Scientist: The surface in question is a patch of helices and adjoining loops on a GemA/Gp16 family phage protein from Helicobacter. The binder is an antibody Fv, with heavy (HC) and light (LC) chains each numbered sequentially.

The target is: MTPKQQALKAHLIKVIHTLRGQCGLGDEEVYRGVLQNAYGVRSSKDMELGDLIDFAKKLGYVPPKKDKEKAIFKNATQKQLDTIVGLWEQVARDKSPLALRNFCDKIIKKRPLYLSSLGVKEAQKVILALLEMKKRASVD

The starting antibody is: VH: QVQLVQSGAEVKKPGSSVKVSCKASGGTSNDYIIHWVRQAPGQGLEWIGRIIPESGSTNYNQKFKGRATITADKSTSTAYMELSSLRSEDTAVYYCARTDVLSILGFEYWGQGTLVTVSS VL: QIQLTQSPSSLSASVGDRVTITCSASSSINYVYWYQQKPGKAPKAWIYYTNRLASGVPSRFSGSGSGTDYTLTISSLQPEDFATYYCQQKSSYPWTFGGGTKVEIK

Predicted starting complex, target first:
């Protein structure tokens, strides 16, 4: 591995540790289990560089680059995110971070790595679906 | 709802190559890994390797390195496994399987299998 | 590479019996995964993370173990449980499977 590649690897390891908490991977055993299930390692230090880049991006890492002037996107508001979390706690039987991501995949057809990566419209769809679940649970 | 549909059975001569396809459908997540696993008649399961289609990153069982090539076409949601220099011992059902990257559920989805028969 | 040895390789049992299948690793691992396979079918994820049941798996199934020694137990065998069961490790590459345990009706 070249010195540039070694520096990038060290940087990405730090980035991953910064981001993992926001993605429900703050618990060490959950984090190691995800790495082991996906990449067959228990530490990001043992990951190949290509896998590190992929994993960091999936956690929300955006590499430095010159953005287009139109790189405006409308992220979900904090109120929407708080609403999702509150409704999920009321209706979910499995409260693991993966369960919420799987639910989002059903509703918006993508599995977000963290809730703040949802757009405003995507967050609204998730909220509406959770409200419907709450209604059905109160009948049942 | 995720489905993995594999290409049909193949009969091959020793020394030739085979390329098996695995088309993913019914899911929209890009956060998955495709594995290739084979099972010789009456035998157990043997992991060949895997690809992360989003990045193209691969890892191979060293037993197959140099003979197996795993690729993916993101535009068609299709993964491929090519095995070269075929021998009679390569006669097996070849499965693709899927793992989601942020999951601990193991190989959650499997294709139907592709029988590859290598005979003179 | 880590080798997994399943025992027994096959067994015959009656409906209602308690069945235990073992999986021994050549070196310490963190978790095992179990798959059920019926003839002519692809394997199905059955138990993950040593002791967690996959969706739809009946509660008569359980998993346990640590280090090098792991088990799958069926508390009261049912007709639909006759299959081959495989363990898998994902602690180091290459990922490996046990040789399988075939559970047959007596």
């Amino acid at each position: 591995m070249t010195p540039k590649q070694q520096a990038l690897k060290a940087h990405l390891i730090k980035v991953i540790h910064t981001l993992r908490g926001q993605c429900g991977l703050g618990d060490e055993e959950v984090y190691r289990g995800v790495l082991q299930n996906a990449y067959g390692v228990r530490s990001s230090k043992d990951m190949e560089l290509g896998d590190l880049i992929d994993f960091a991006k999936k956690l929300g890492y955006v590499p430095p680059k010159k953005d287009k002037e139109k790189a405006i996107f409308k992220n979900a508001t904090q109120k929407q995110l708080d609403t999702i979390v509150g409704l999920w706690e009321q209706v979910a039987r499995d409260k693991s971070p993966l369960a919420l991501r799987n639910f989002c995949d059903k509703i918006i057809k993508k599995r977000p790595l963290y809730l703040s990566s949802l757009g405003v419209k995507e967050a609204q769809k998730v909220i509406l679906a959770l409200l419907e679940m709450k209604k059905r649970a109160s009948v049942d | 709802q995720v489905q993995l549909v594999q290409s049909g059975a193949e009969v091959k001569k020793p020394g030739s190559s085979v390329k098996v396809s695995c088309k993913a459908s019914g899911g929209t997540s890009n956060d998955y890994i495709i594995h290739w696993v084979r099972q010789a008649p009456g035998q157990g399961l043997e992991w060949i390797g895997r690809i992360i289609p989003e990045s193209g990153s691969t890892n191979y069982n060293q037993k197959f390195k140099g003979r197996a090539t795993i690729t993916a076409d993101k535009s068609t949601s299709t993964a491929y496994m090519e095995l070269s220099s075929l021998r009679s011992e390569d006669t097996a059902v070849y499965y693709c399987a899927r793992t989601d990257v942020l999951s601990i559920l193991g190989f959650e989805y499997w294709g139907q299998g592709t029988l590859v028969t290598v005979s003179s | 590479q880590i080798q997994l040895t399943q025992s027994p390789s096959s067994l015959s049992a009656s409906v209602g019996d308690r069945v235990t299948i073992t999986c021994s690793a050549s070196s310490s691992i963190n978790y095992v995964y179990w798959y059920q396979q019926k003839p002519g079918k692809a394997p199905k994820a059955w138990i993950y993370y040593t002791n967690r049941l996959a969706s739809g798996v009946p509660s008569r199934f359980s998993g346990s173990g640590s280090g090098t020694d792991y088990t799958l137990t069926i508390s009261s065998l049912q007709p639909e449980d006759f299959a081959t069961y495989y363990c898998q490790q994902k602690s180091s590459y290459p990922w490996t499977f046990g040789g399988g345990t075939k559970v047959e009706i007596k």

Colleague: All the structures and outcomes here are computed, and none is measured.

Scientist: What comes of changing HC Thr28 to Ser, HC Asp31 to Tyr and HC Ile104 to Asp?

Colleague: That variant ranks lower than the start, which remains the incumbent, our best design so far. The changes lie in the first and third HC binding loops, but neither design has a reliable placement on the target, so contacts cannot explain the result.

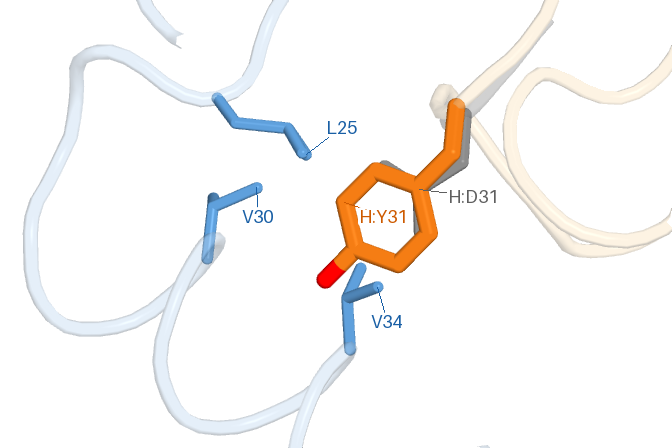
HC Asp31 to Tyr, with the old binder overlaid on the new pose, shows the old side chain in gray, the new in orange, and target Leu25, Val30 and Val34 in blue. Dashes in these pictures mark polar contacts in a single prediction; the text counts only contacts that most of the models share.

Scientist: And HC Asp31 to Ser, HC Glu54 to Tyr and LC Tyr49 to Trp?

Colleague: This also ranks lower. It removes two negative charges and enlarges an aromatic ring in the second LC loop, but the pose stays uncertain and offers no explanation.

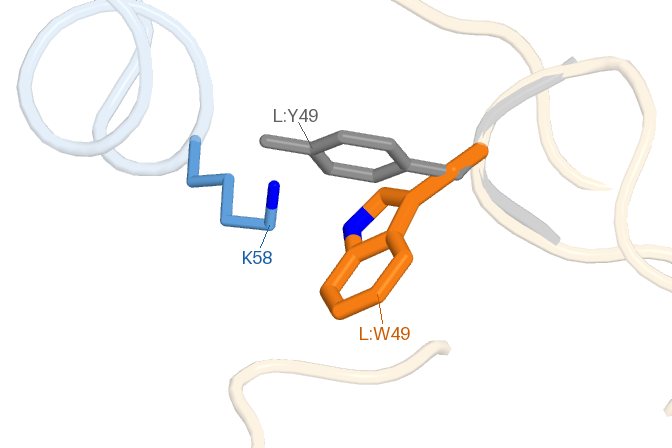
LC Tyr49 to Trp is shown in overlay with target Lys58.

Scientist: What about HC Ile33 to Leu, HC Asp100 to Leu and HC Ser103 to Thr?

Colleague: It ranks higher and becomes the incumbent. A credible pose emerges, with HC Leu33 against target Ala38 and the backbone of HC Thr103 hydrogen bonding to target Asn37. HC Leu100 has no consistent contact. Removing its charge may help the third HC loop settle, though no single change can take the credit.

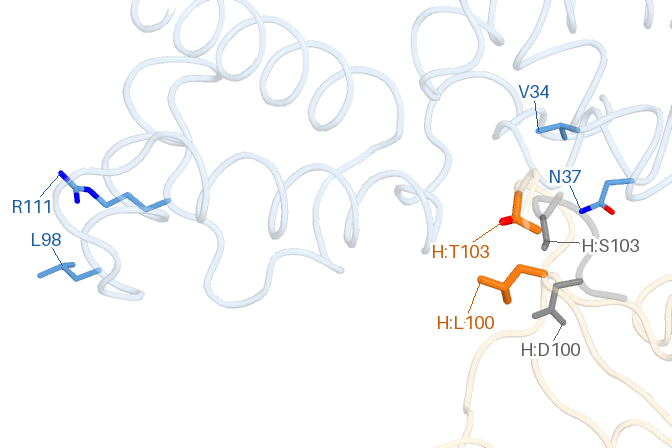
HC Ser103 to Thr and HC Asp100 to Leu appear with target Val34, Asn37, Leu98 and Arg111.

Scientist: From there, how do HC Leu102 to Gln and HC Leu105 to Ser fare?

Colleague: The pair ranks lower. In the incumbent, HC Leu102 rests on target Phe55 and Leu59, while the HC Leu105 backbone bonds to target Asn37. The variant has no dependable pose. Polar glutamine probably suits that oily patch poorly, and serine may loosen the loop.

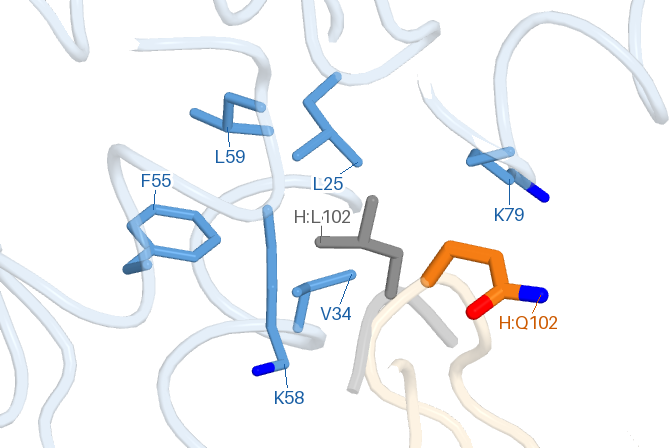
HC Leu102 to Gln is overlaid on the earlier pose with target Leu25, Val34, Phe55, Lys58, Leu59 and Lys79.

Scientist: What happens with HC Asp31 to Trp and LC Asn30 to Tyr?

Colleague: They rank lower. HC Asp31 lies against target Lys58, and LC Asn30, in the first LC loop, hydrogen bonds to target Gln36 and Arg42. With both replaced, the placement becomes doubtful, perhaps because bulky rings fit these polar neighbors less well.

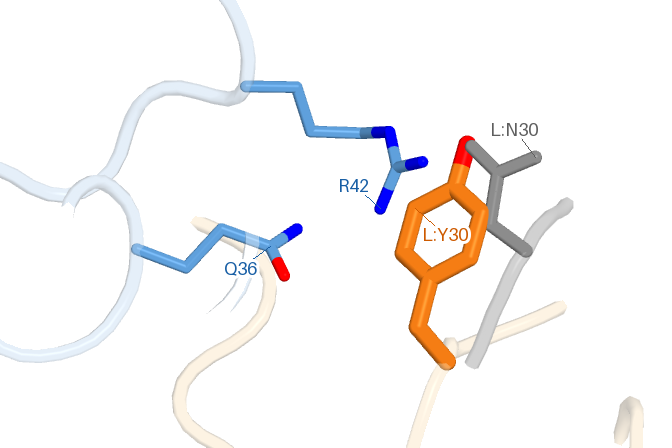
LC Asn30 to Tyr is drawn with target Gln36 and Arg42.

Scientist: And HC Asp31 to Trp paired with HC Leu102 to Val?

Colleague: That ranks far lower, and no trustworthy pose remains. Tryptophan removes the negative charge beside target Lys58, while valine may be too short to reach target Phe55 and Leu59 as leucine does. Their effects cannot be separated.

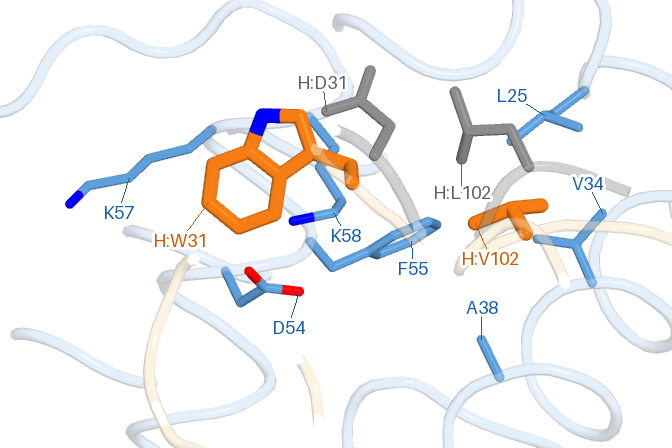
HC Leu102 to Val and HC Asp31 to Trp are overlaid with target Leu25, Val34, Ala38, Asp54, Phe55, Lys57 and Lys58.

Scientist: How about HC Asp31 to Ile, HC Arg50 to Asp and LC Tyr31 to Arg?

Colleague: This variant ranks far lower too, with an unresolved placement. Besides the HC Asp31 contact with target Lys58, the incumbent has HC Arg50 grazing target Ala38, Tyr39 and Asp51, and LC Tyr31 covering target Gly33 and Gln36. The new aspartate could repel target Asp51, and arginine may cover the helix less well than a flat ring.

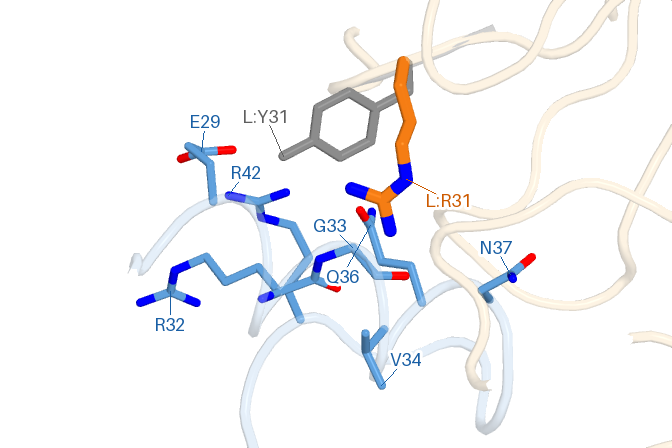
LC Tyr31 to Arg is overlaid with target Glu29, Arg32, Gly33, Val34, Gln36, Asn37 and Arg42.

Scientist: What do HC Glu54 to Asp and HC Thr99 to Asn do?

Colleague: Together they rank higher, and both carry forward. In the second HC loop, Glu54 only brushes target Asp54 and Lys58, whereas the shorter aspartate forms a salt bridge with that lysine, despite sitting near the like charge of target Asp54. HC Thr99 scarcely reaches target Asn37, but asparagine hydrogen bonds to its backbone. Either new interaction could account for the gain.

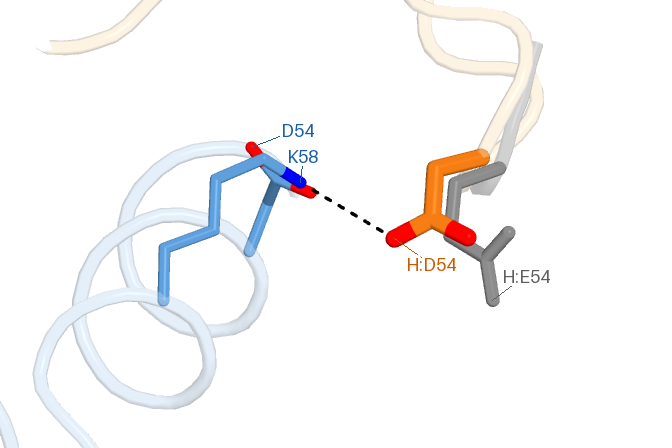
HC Glu54 to Asp is shown in overlay with target Asp54 and Lys58.

Scientist: Where do HC Leu102 to Met and LC Trp95 to Thr land?

Colleague: Lower than the incumbent, where HC Leu102 now touches target Phe55 and Leu113. Methionine meets target Phe55 and Leu59, and HC Val101 gains contact with target Ala38. However, LC Trp95, in the third LC loop, covers target Asn37 and Gly40, and threonine makes no lasting contact. LC Asn30 also stops packing against target Gln36. Those losses plausibly outweigh the gains.

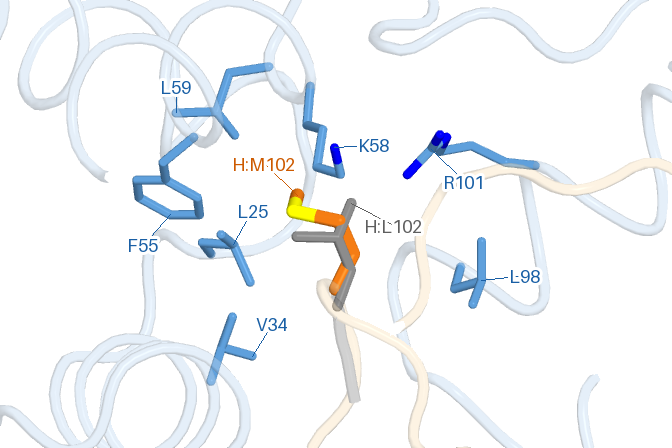
HC Leu102 to Met appears with target Leu25, Val34, Phe55, Lys58, Leu59, Leu98 and Arg101.

Scientist: And HC Thr103 to Leu with LC Trp95 to Ser?

Colleague: The combination ranks far lower and cannot be placed reliably. Serine is probably too small to replace the ring over target Asn37 and Gly40. HC Thr103 bonds to target Asn37 through its backbone, so any harm from leucine may come through crowding or loop shape.

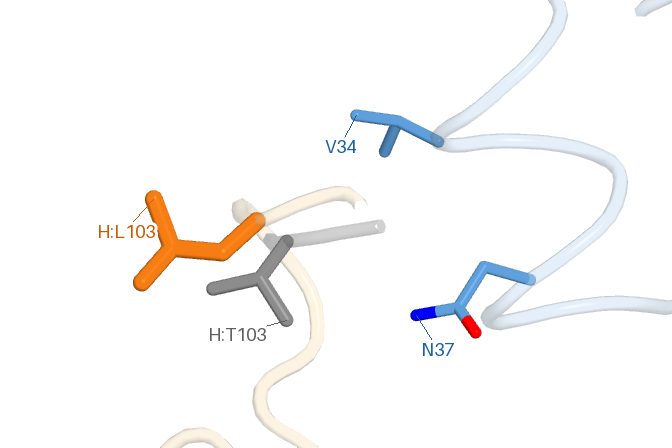
HC Thr103 to Leu is drawn with target Val34 and Asn37.

Scientist: What follows from HC Leu33 to Val and HC Ile104 to Asp?

Colleague: A far lower rank, with no convincing pose. HC Leu33 sits against target Ala38, and HC Ile104 against target Gly33 and Val34. Valine shortens the first side chain, while aspartate would bring a charge to a nonpolar surface, where shedding its water is likely costly.

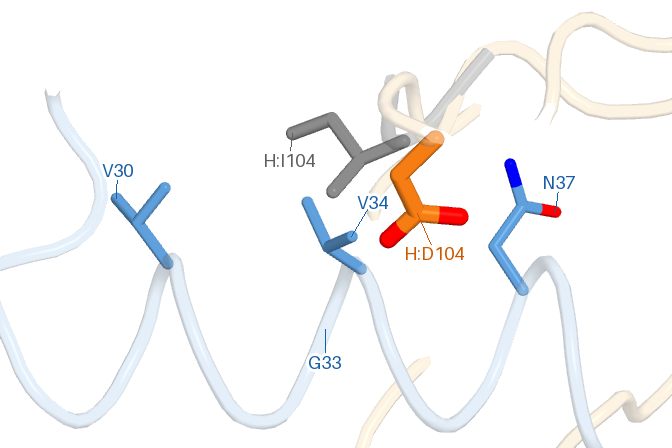
HC Ile104 to Asp is overlaid with target Val30, Gly33, Val34 and Asn37.

Scientist: How do HC Ser55 to Arg and HC Leu102 to Phe compare?

Colleague: They rank lower. Arginine keeps serine's contact with target Asp54 and adds target Ile53, but approaches the positive target Lys57. Phenylalanine keeps target Phe55 and trades target Leu113 for Leu25, Lys58 and Leu59. Meanwhile, the HC Leu105 backbone bond to target Asn37 disappears, as does LC Asn30 packing against target Gln36. Repulsion or a shifted fit may offset the broader coverage.

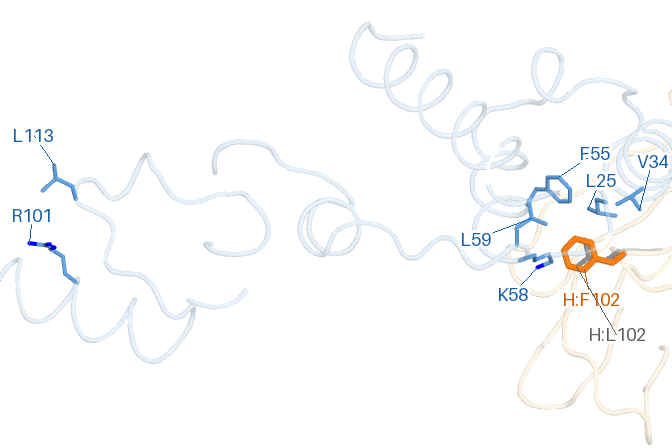
HC Leu102 to Phe appears with target Leu25, Val34, Phe55, Lys58, Leu59, Arg101 and Leu113.

Scientist: What about HC Ile104 to Asp alongside LC Lys90 to Ser?

Colleague: It ranks far lower, and the pose becomes unreliable. Aspartate again replaces the hydrophobic contact with target Gly33 and Val34. LC Lys90 both lies against target Asn37 and hydrogen bonds to it, and serine probably lacks the reach.

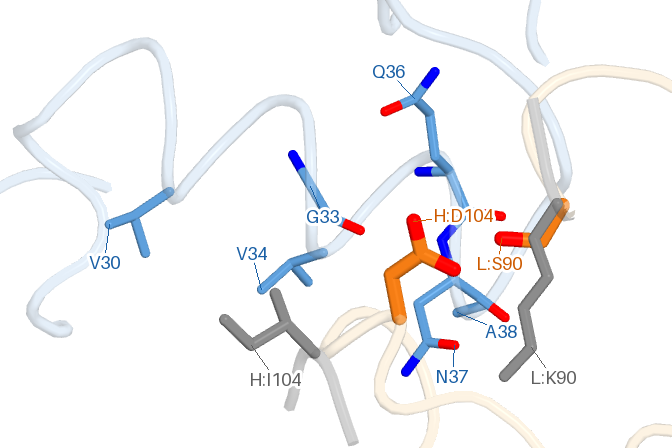
HC Ile104 to Asp and LC Lys90 to Ser are overlaid with target Val30, Gly33, Val34, Gln36, Asn37 and Ala38.

Scientist: And LC Lys90 to His with LC Trp95 to Phe?

Colleague: This ranks higher and takes over as incumbent. Histidine stays against target Asn37 and now bonds to its backbone, while phenylalanine keeps only the target Gly40 contact. The backbones of HC Leu100 and Gly106 gain bonds to target Asn37 as HC Leu105 loses its own, and HC Val101 reaches target Phe55. HC Ile52 leaves target Tyr39, and LC Tyr49 leaves target Gly33. The pair may let both chains close more snugly around target Asn37.

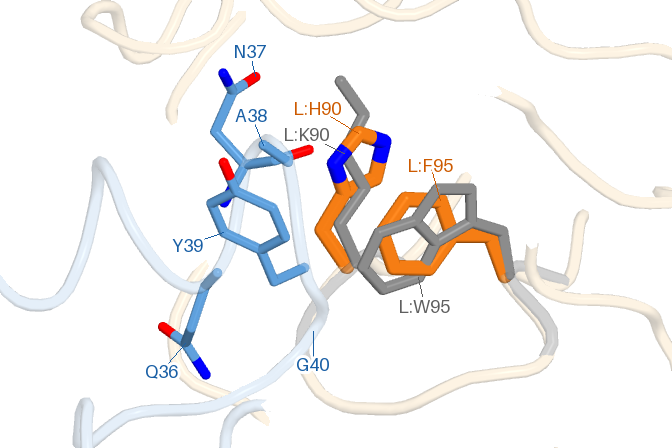
LC Trp95 to Phe and LC Lys90 to His are overlaid with target Gln36, Asn37, Ala38, Tyr39 and Gly40.

Scientist: What comes of HC Asn99 to Asp and HC Leu100 to Arg?

Colleague: That variant ranks far lower. Both incumbent residues hydrogen bond to target Asn37, the leucine through its backbone, and the variant has no secure placement. Two new charges may disrupt this largely neutral network, especially as aspartate lacks asparagine's side-chain donor.

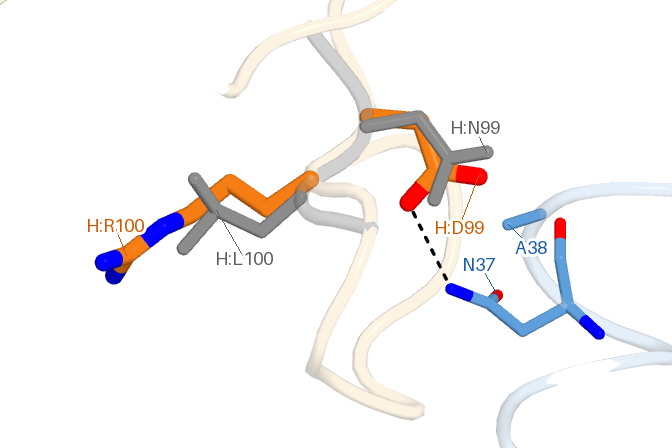
HC Asn99 to Asp and HC Leu100 to Arg are drawn with target Asn37 and Ala38.

Scientist: How about HC Ile104 to Asn and LC Tyr93 to His?

Colleague: They rank far lower. Where isoleucine sits against target Gly33 and Val34, asparagine only skims target Gly33 and Asn37. Histidine keeps the contact with target Tyr39 and adds target Gly40, but loses tyrosine's bond to the target Ala38 backbone. LC Asn30 also loses its bond to target Gln36 and its packing against target Arg42. HC Ile52 regains target Tyr39 and LC His90 adds a bond to target Asn37, apparently too little to compensate.

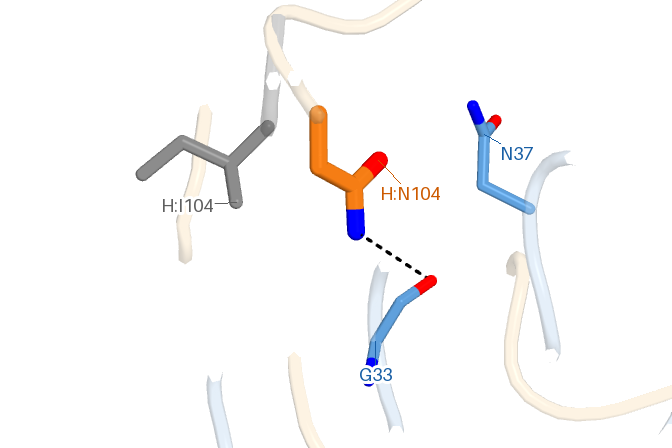
HC Ile104 to Asn is shown in overlay with target Gly33 and Asn37.

Scientist: Which design is best overall?

Colleague: The one carrying HC Leu33, Asp54, Asn99, Leu100 and Thr103 with LC His90 and Phe95. It ranks far higher than the start, with moderate confidence in its predicted interface.

Its sequence is: VH: QVQLVQSGAEVKKPGSSVKVSCKASGGTSNDYLIHWVRQAPGQGLEWIGRIIPDSGSTNYNQKFKGRATITADKSTSTAYMELSSLRSEDTAVYYCARNLVLTILGFEYWGQGTLVTVSS VL: QIQLTQSPSSLSASVGDRVTITCSASSSINYVYWYQQKPGKAPKAWIYYTNRLASGVPSRFSGSGSGTDYTLTISSLQPEDFATYYCQQHSSYPFTFGGGTKVEIK

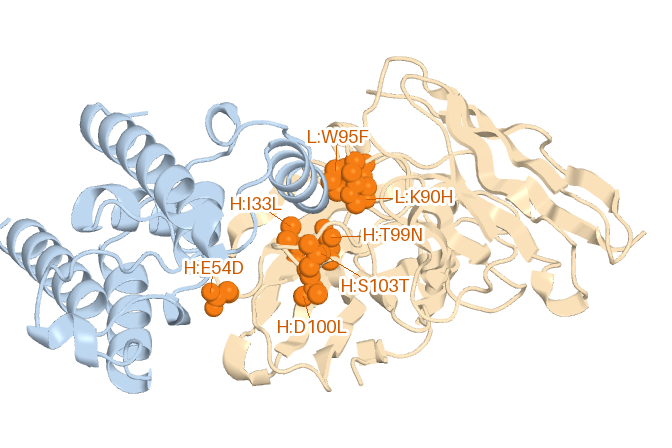
The whole complex shows the target in pale blue and the binder in pale orange, with side chains that differ from the start as orange spheres.

Scientist: So what does this target want from a binder?

Colleague: The predictions favor surrounding target Asn37 with hydrogen bonds, from HC Asn99, LC His90 and the backbones of HC Leu100, Thr103 and Gly106. Beside these they favor aliphatic side chains: HC Leu33 on target Ala38, HC Val101 and Leu102 around target Phe55, and HC Ile104 on target Gly33 and Val34.

Aromatic rings at LC positions 31, 93 and 95 cover the helix and its adjoining loop, and the amide of LC Asn30 engages target Gln36 and Arg42. Charges are matched, with HC Arg50 at target Asp51, and HC Asp31 and Asp54 near target Lys58.

The predictions discourage polar residues at HC 104, replacing HC Leu102 or Asp31, charges at HC 99 and 100, and small side chains at LC 90 or 95. Since every variant combines changes, each of these preferences remains an inference.